Nanobody recognition of a TfoX N-terminal domain

A glutamate projects from a helix of the TfoX N-terminal domain-containing protein of Acidihalobacter, and aromatic side chains from a nanobody gather around it. Beside the helix runs an arginine-rich strand, met by the nanobody's CDR3 loop. All structures and effects described here come from computation, not from experiment.

Target: MAKPHPDSEFVAYVLELMQPLGPVRARRMFGGHGLFLDDRMFALIVHGTLYLKTDDQNRKAFERHGLPPFSYTARNRVVSIAYHQAPEDSLEDADAMRAWAQSARAASLRAAR

Starting nanobody: QVQLQESGGGLVQAGGSLRLSCTVSGRTDNTILMGWFRQAAGKGREFVAAMNRSGSKTYHTDSVKGRFTISKDSAKNTMYLQMNSLKPEDTAVYYCAHLYLEDDDGILPLKYNWGQGTQVTVSS

Predicted complex (target, then binder):
Amino acid sequence: MAKPHPDSEFVAYVLELMQPLGPVRARRMFGGHGLFLDDRMFALIVHGTLYLKTDDQNRKAFERHGLPPFSYTARNRVVSIAYHQAPEDSLEDADAMRAWAQSARAASLRAAR
Amino acid sequence: QVQLQESGGGLVQAGGSLRLSCTVSGRTDNTILMGWFRQAAGKGREFVAAMNRSGSKTYHTDSVKGRFTISKDSAKNTMYLQMNSLKPEDTAVYYCAHLYLEDDDGILPLKYNWGQGTQVTVSS
């Protein structure tokens, strides 16, 4: 029987917290999990940290809270993607999570246009 | 397959306490969280609290933090929800649940096994 990924408990908790958005599903990606609604990724979990999709419309709210983008180093380059760390209080308050996750879902939907 | 049986519900006055129990039988390697949910009349089922397999990490919805405590007794295969400072808005059917991630060709939807529920009624 395969051993659960180290983040599985956090993934399950985040998925439960996000249920007001609809049937959010996780997918294993690299060393983490992508979170999907309607086959569109809007969030990412890596090493126990939740990141939410951003774009030009919602990024400033994350920046005002000091929430950095997910970045990694690949062959001497820092690569950032448009996913910013979720605020800590969103992990403790279902209403806060709903607001921040809906902002990420909106950004994901805009990207599809 | 996991089987879940709740007990400990009842009628209590506001400010009072109750302890719910959930006896768990069966085993699965895919158990991620055990939790408590509740459903008030005419409402959807809502999350109350959860804990991991070891009981070392717990989660509580904001409206019950400081009042409700999830715990377990591994020797008895029993999970508990200690409910203190009860309010009328806590009136609901309480369900224990087994939460797991089903691996469906790389897609991991969150899945639930539910108990039968136990009624908690908090009067003013």

Residues are numbered sequentially along each chain, not by an antibody scheme. The glutamate is target E16, contacted by nanobody F37, F47, L110 and Y112. Every replacement is made in the nanobody, and each design is built on and compared with the current lead, initially the starting sequence.

1. Y59F removes the hydroxyl from a CDR2 tyrosine resting on target Y13, and L101V shortens a CDR3 leucine lying against target S8 and V11. The modelled interaction gets much weaker. No reliable pose emerges, so there are no new contacts to read. Valine may fall short of the helix, but the hydroxyl could also matter.

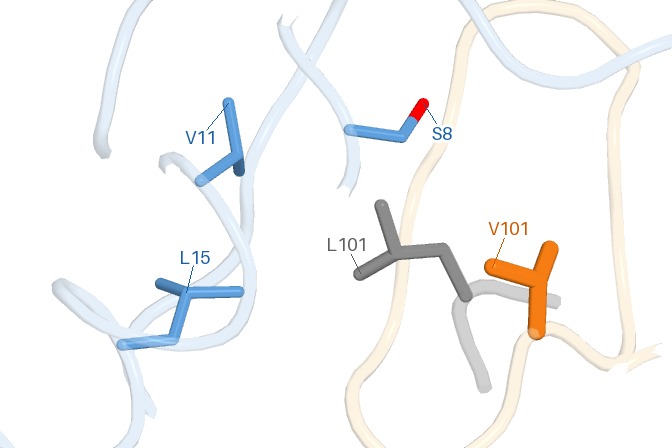
L101V near target S8, V11 and L15, with the old side chain gray, the new one orange and the target's residues blue. These views use one predicted model apiece and draw its polar contacts as dashes; the description keeps to bonds found in a majority of the models.

2. L108I and L110I exchange two CDR3 leucines for their isomer. L108 pairs its backbone with target A26 and touches A26 and R28, while L110 covers target A12, L15 and E16. By the model, this design is far less likely to bind, and its placement is uncertain. Isoleucine is equally hydrophobic but branches closer to the backbone, which suggests that shape matters at one position or both.

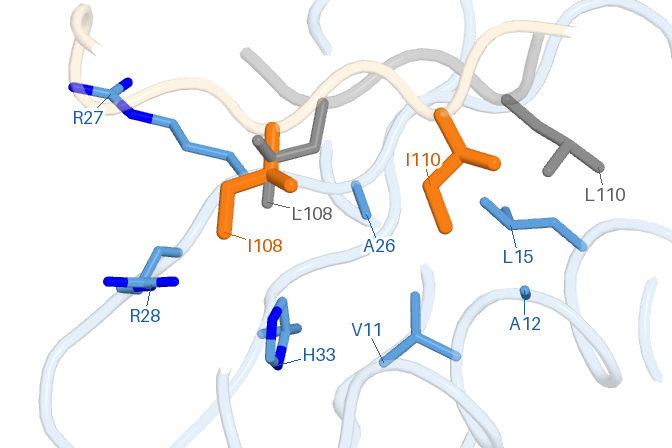
L108I and L110I with target A12, L15, A26 and R28.

3. Y59R puts a flexible cation in place of the ring on target Y13, and G106S adds a side chain where CDR3 grazes target A26, R27 and R28. The pair is predicted to destabilize the complex severely. Without a credible pose, lost aromatic packing and restriction of a glycine-containing turn are both possible causes.

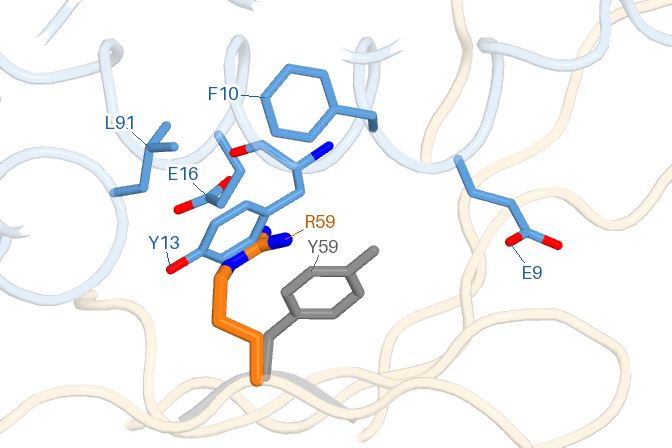
Y59R, superimposed on the earlier design's pose, near target E9, F10 and Y13.

4. L101I reshapes the side chain on target S8 and V11, while L108Q makes the one on target A26 and R28 polar. Again the modelled interaction is much weaker, with no settled pose. Both replacements so far at nanobody position 101 branch near the backbone and may fit the helix poorly, although neither has been tested alone.

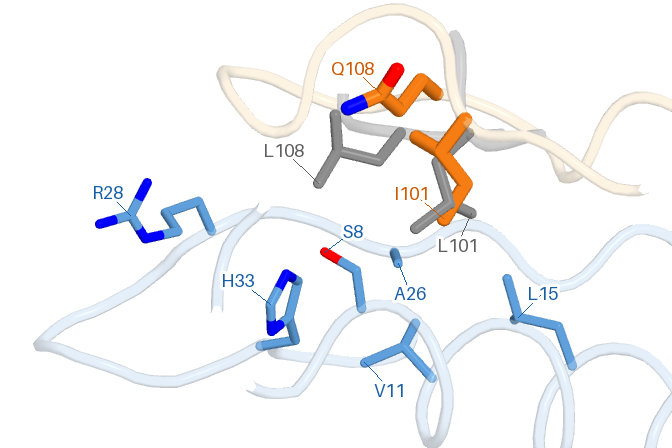
L101I and L108Q with target S8, V11, A26 and R28.

5. Y112W alters a CDR3 tyrosine that both lies against target E16 and hydrogen-bonds to it. This single replacement makes the nanobody far less likely to bind, by the model, and leaves no dependable pose. Tryptophan can donate a hydrogen bond too, but from a different point on a larger ring system. The glutamate probably needs the reach and geometry of the tyrosine hydroxyl.

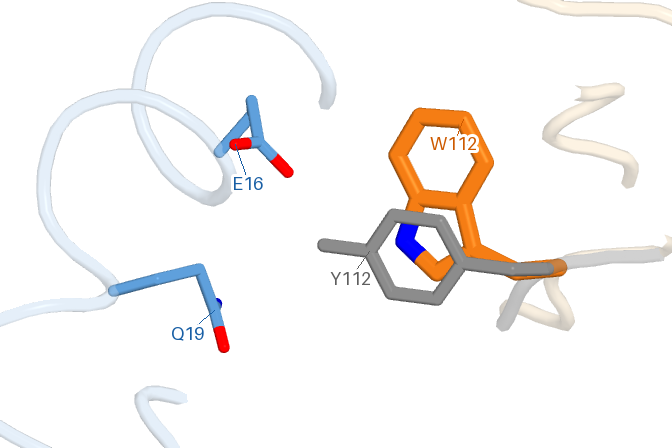
Y112W, superimposed on the earlier design's pose, beside target E16 and Q19.

6. I107W enlarges a CDR3 residue lying on target R25 and R27. The modelled interaction gets much stronger, and this design becomes the current lead. The tryptophan keeps both arginine contacts and extends to target F36, while nanobody I32 slips off target A12. A broad, electron-rich ring suits the flat, charged ends of arginines, and that match, together with the added aromatic contact, probably explains the gain.

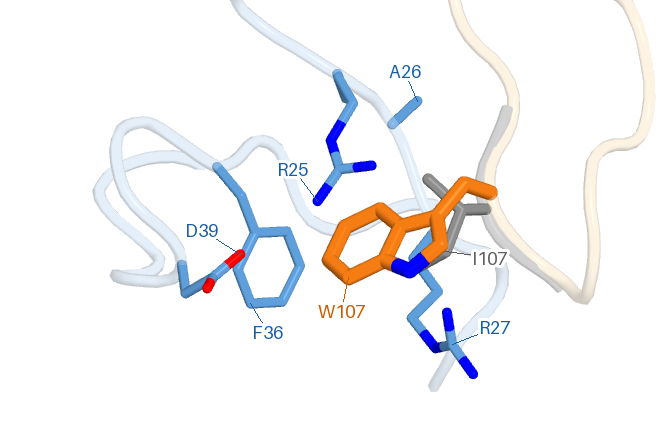
I107W with target R25, R27 and F36.

7. I32N and L110N introduce amides at a CDR1 position touching target S8 and E9 and at the CDR3 position covering target A12, L15 and E16. A large destabilization of the complex is predicted. N32 keeps its contacts. N110 hydrogen-bonds to the backbone of target A12 but no longer reaches E16, while nanobody R53 gains a backbone hydrogen bond to target E9 and W107 meets target A26. The new polar bonds apparently cannot repay the loss of hydrophobic cover on the helix.

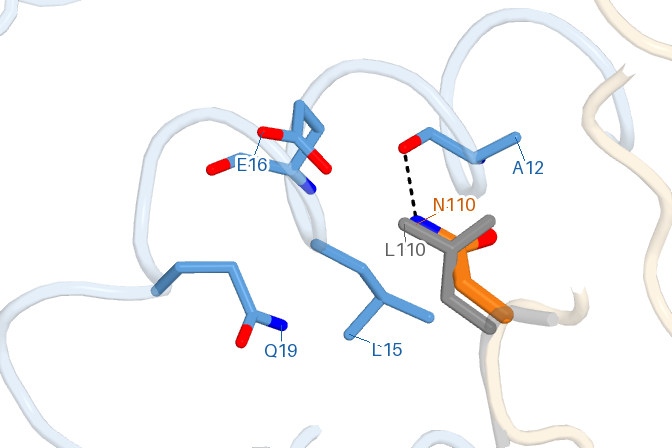
L110N facing target A12, L15 and E16.

8. D105Q neutralizes a CDR3 residue at the fringe of target R27, and L108W adds bulk against target A26 and R28. The modelled interaction gets weaker. Q105 stays peripheral, and W108 preserves the backbone pairing with A26 but loses R28. The ring thus finds no extra partner, and removing a negative charge near the arginines may also cost something.

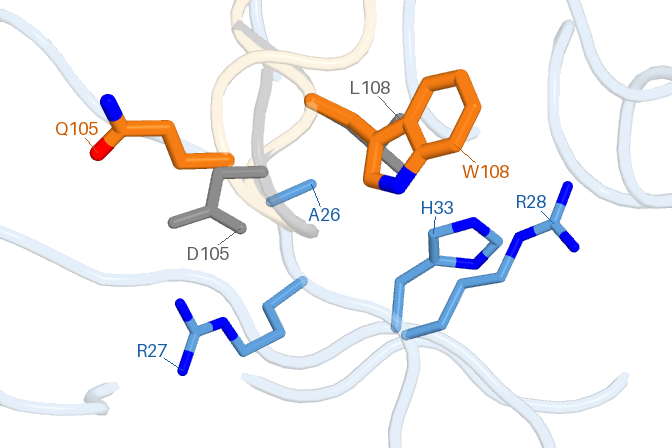
D105Q and L108W with target A26, R27 and R28.

9. R53T shortens a CDR2 residue that only brushes target E9, and L101S puts a small polar group where leucine meets target S8 and V11. By the model, binding becomes far less likely, and no convincing pose is found. Serine would leave the valine poorly covered, though losing a positive charge near the acidic helix could contribute.

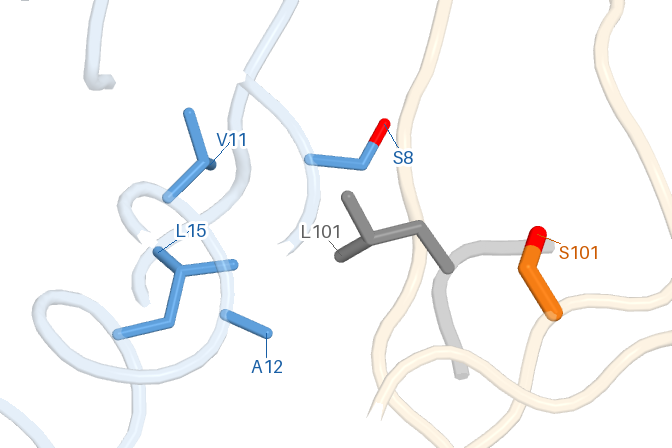
L101S near target S8, V11 and A12.

10. I32T adds a hydroxyl at the CDR1 contact with target S8 and E9, and L108I reshapes the residue on target A26 and R28. Together they are predicted to stabilize the complex, and both pass into the current lead. T32 regains target A12, while I108 gives up R28 but retains its packing and backbone bond with A26. Threonine may suit the polar start of the helix, although the credit cannot be divided. That L108I is tolerated here casts suspicion on L110I in design 2.

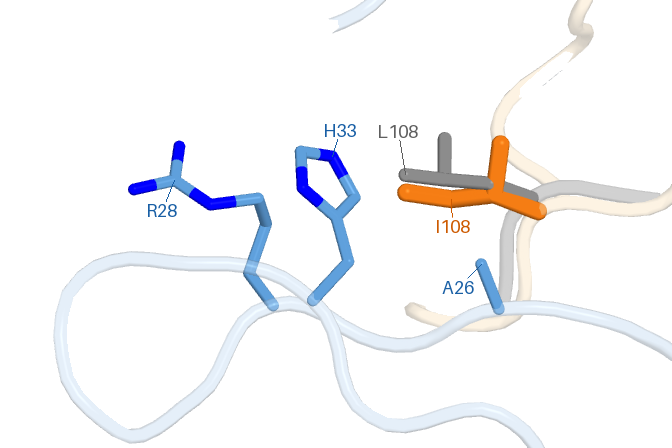
L108I beside target A26, R28 and H33.

11. N52D places a charge on the CDR2 residue that hydrogen-bonds to target E9, and D105E lengthens the acid skirting target R27. The design is less likely to bind, by the model. D52 still touches E9 but loses the hydrogen bond, and E105 remains marginal. The likely cause is that a donor has become a carboxylate facing another carboxylate.

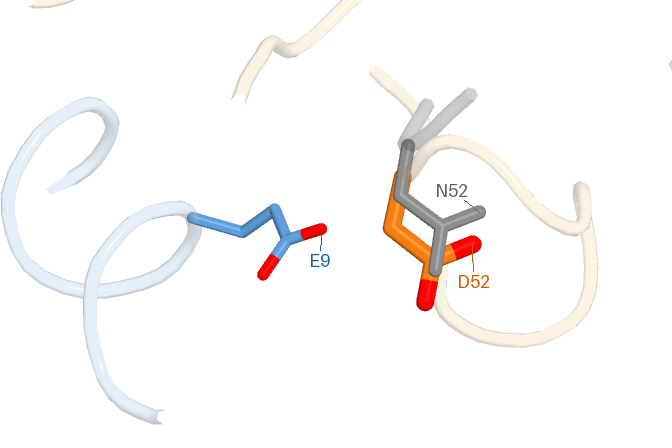
N52D facing target E9.

12. N52H puts an imidazole in place of the same amide that bonds to target E9. The modelled interaction is essentially unchanged, and the current lead stands. H52 touches E9 without the hydrogen bond, but the backbone of nanobody R53 supplies one. Nanobody K65 also bonds to the backbone of target E92, L99 reaches target E16, and D62 moves away from the like charge of E92. These adjustments may compensate, so the asparagine's bond appears dispensable when its substitute is not acidic.

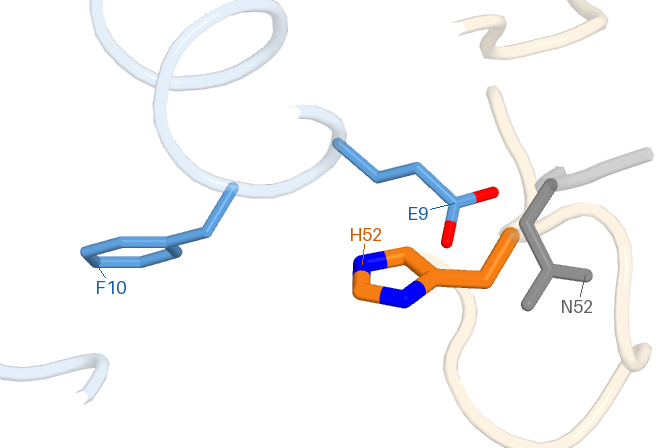
N52H near target E9 and F10.

13. I108T makes the residue paired with target A26 polar, and L110I shifts the branch of the side chain on target A12, L15 and E16. The modelled interaction weakens sharply. T108 keeps the backbone pairing and adds a hydrogen bond to the A26 backbone, but loses its packing there, although nanobody W107 now touches A26. I110 loses target E16, as N110 did. Reduced nonpolar contact at either position could be responsible.

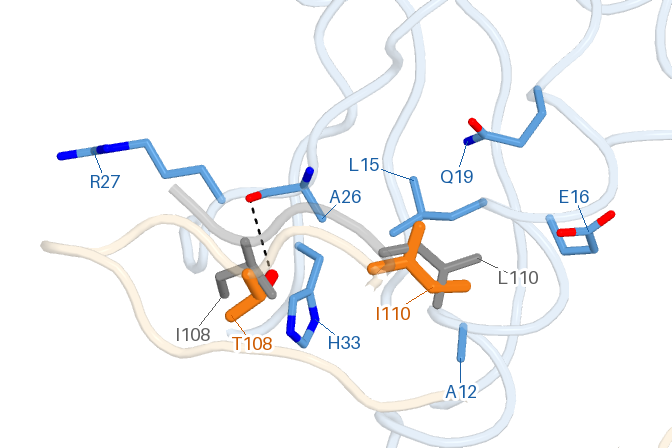
I108T and L110I with target A12, L15, E16 and A26.

14. Y59V removes the ring from target Y13, and L101R brings a long, charged side chain to the leucine's place on target S8, V11 and A12. The combination is predicted to destabilize the complex greatly, and the nanobody finds no consistent position. This small, largely nonpolar patch offers little to offset burying an arginine, though the missing ring may share the blame.

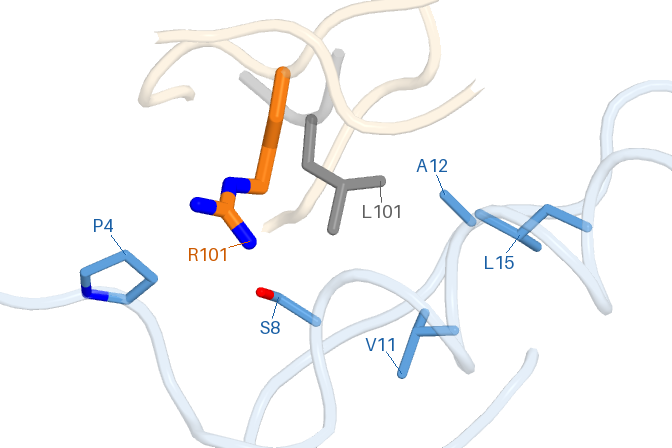
L101R near target S8, V11 and A12.

15. L33S shrinks a CDR1 leucine seated on target A12 and Y13, while Y59W enlarges the ring that also meets Y13. By the model, the design is far less likely to bind. Its pose is too uncertain to interpret, but both replacements disturb the surroundings of the same target tyrosine, one perhaps leaving a gap and the other crowding it.

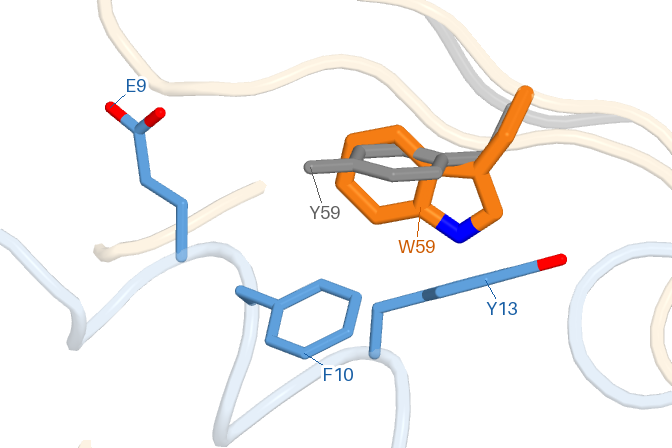
Y59W, superimposed on the earlier design's pose, with target E9, F10 and Y13.

16. E102D shortens a CDR3 acid with no persistent target contact, and P109T replaces a proline that lightly touches target L15 and R25. The modelled interaction gets stronger, and the current lead takes on both replacements. D102 still has no steady partner, but T109 settles against R25, and the backbone of nanobody D105 now hydrogen-bonds to target R27. Removing the proline ring may let the loop follow the strand more closely, although an indirect effect of D102 cannot be excluded.

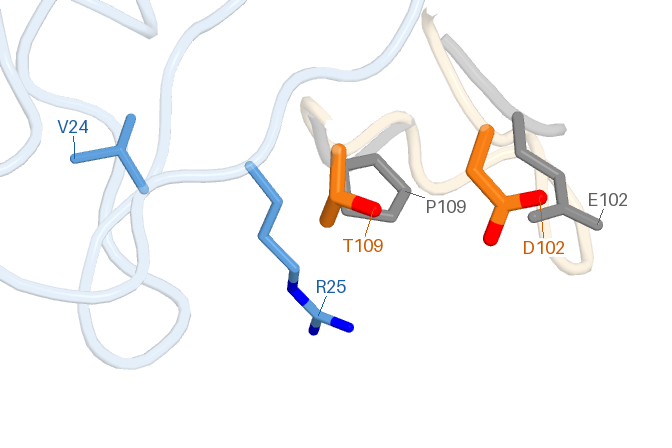
P109T and E102D, with target V24 and R25.

17. T32Y sets a large ring where threonine meets target S8, E9 and A12, and L110E puts an acid on target A12, L15 and E16. Severe destabilization of the complex is predicted, with no trustworthy pose. A carboxylate at position 110 would face both hydrophobic surface and the charge of E16, and the tyrosine may also be too bulky.

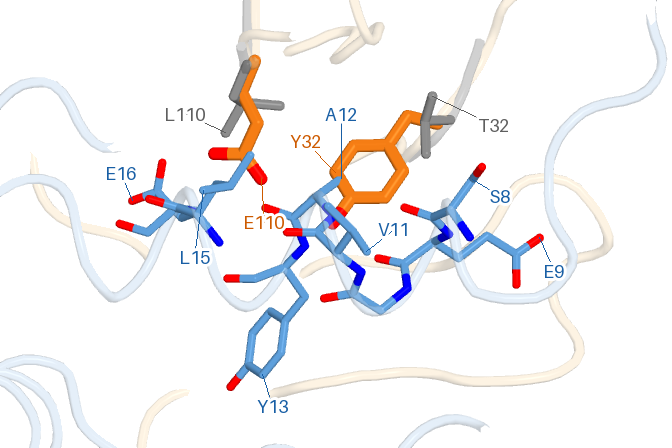
T32Y and L110E, superimposed on the earlier design's pose, along target S8, E9, A12, L15 and E16.

18. Y59V again trims the residue on target Y13, now with G106N at the edge of target A26 and R27. The modelled interaction gets weaker. A pose survives, with V59 touching target Y13 and E92 and N106 remaining peripheral. However, nanobody F47 loses Y13, T32 loses target A12, and N52 loses its bond to target E9, despite new hydrogen bonds from R53 and K65. The ring may help seat its neighbours. The milder outcome also hints that L101R did much of the damage in design 14.

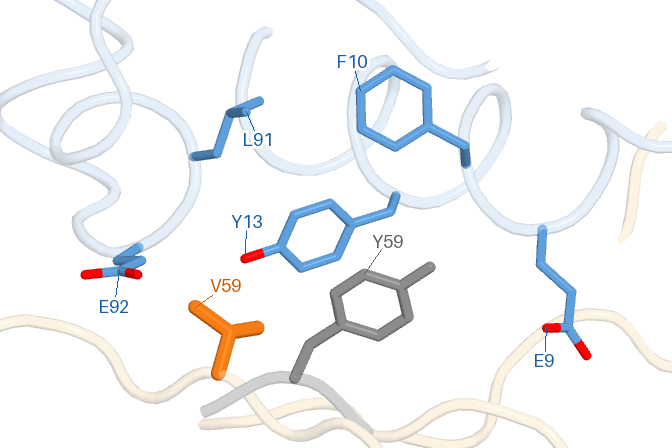
Y59V with target Y13, L91 and E92.

19. L33G deletes the side chain lying on target E9, A12 and Y13, and R53K exchanges one cation for another at the margin of E9. This design is far less likely to bind, by the model. K53 stays marginal, but G33 makes no lasting contact. Nanobody F47 leaves Y13, N52 leaves E9, and D62 approaches the like charges of target D93 and D95. The leucine probably anchors this whole side of the interface.

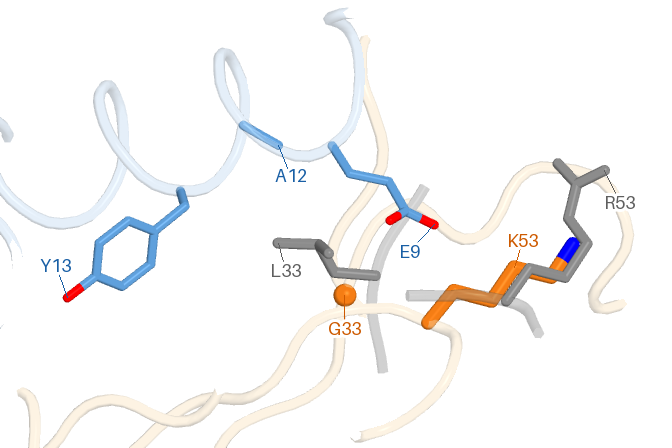
L33G and R53K with target E9, A12 and Y13.

Design 16 is the best overall, carrying I32T, E102D, I107W, L108I and P109T. Its interface is confidently predicted, and its modelled interaction is much stronger than that of the starting nanobody.

Final nanobody: QVQLQESGGGLVQAGGSLRLSCTVSGRTDNTTLMGWFRQAAGKGREFVAAMNRSGSKTYHTDSVKGRFTISKDSAKNTMYLQMNSLKPEDTAVYYCAHLYLDDDDGWITLKYNWGQGTQVTVSS

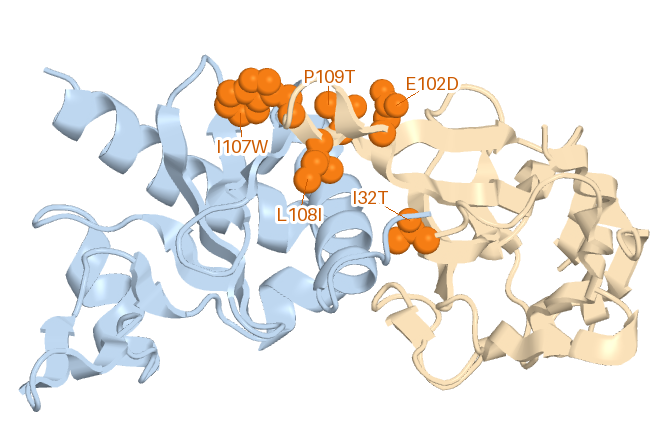
The final complex, with the target pale blue, the nanobody pale orange and the side chains that differ from the start as orange spheres.

On the target helix, the predictions favor close-fitting hydrophobic cover: nanobody L33 on A12 and Y13, L101 on S8, V11 and A12, and L110 on A12, L15 and E16. They also favor keeping tyrosine at nanobody position 59 against target Y13, and at position 112 as a hydrogen-bond donor to target E16, with framework F37 and F47 alongside. Near target E9, a compact threonine suits position 32, and either asparagine or histidine serves at position 52.

On the target strand, the clearest predicted gain comes from tryptophan at nanobody position 107, spanning R25, R27 and F36. Position 108 does best with an aliphatic side chain and its backbone paired to target A26, and threonine at 109 fits beside target R25.

The predictions argue against acids facing target E9 or E16, tryptophan at nanobody position 112, and trading nonpolar packing for an extra hydrogen bond. They also discourage shrinking or reshaping the three leucines on the helix, although that evidence comes entirely from paired replacements.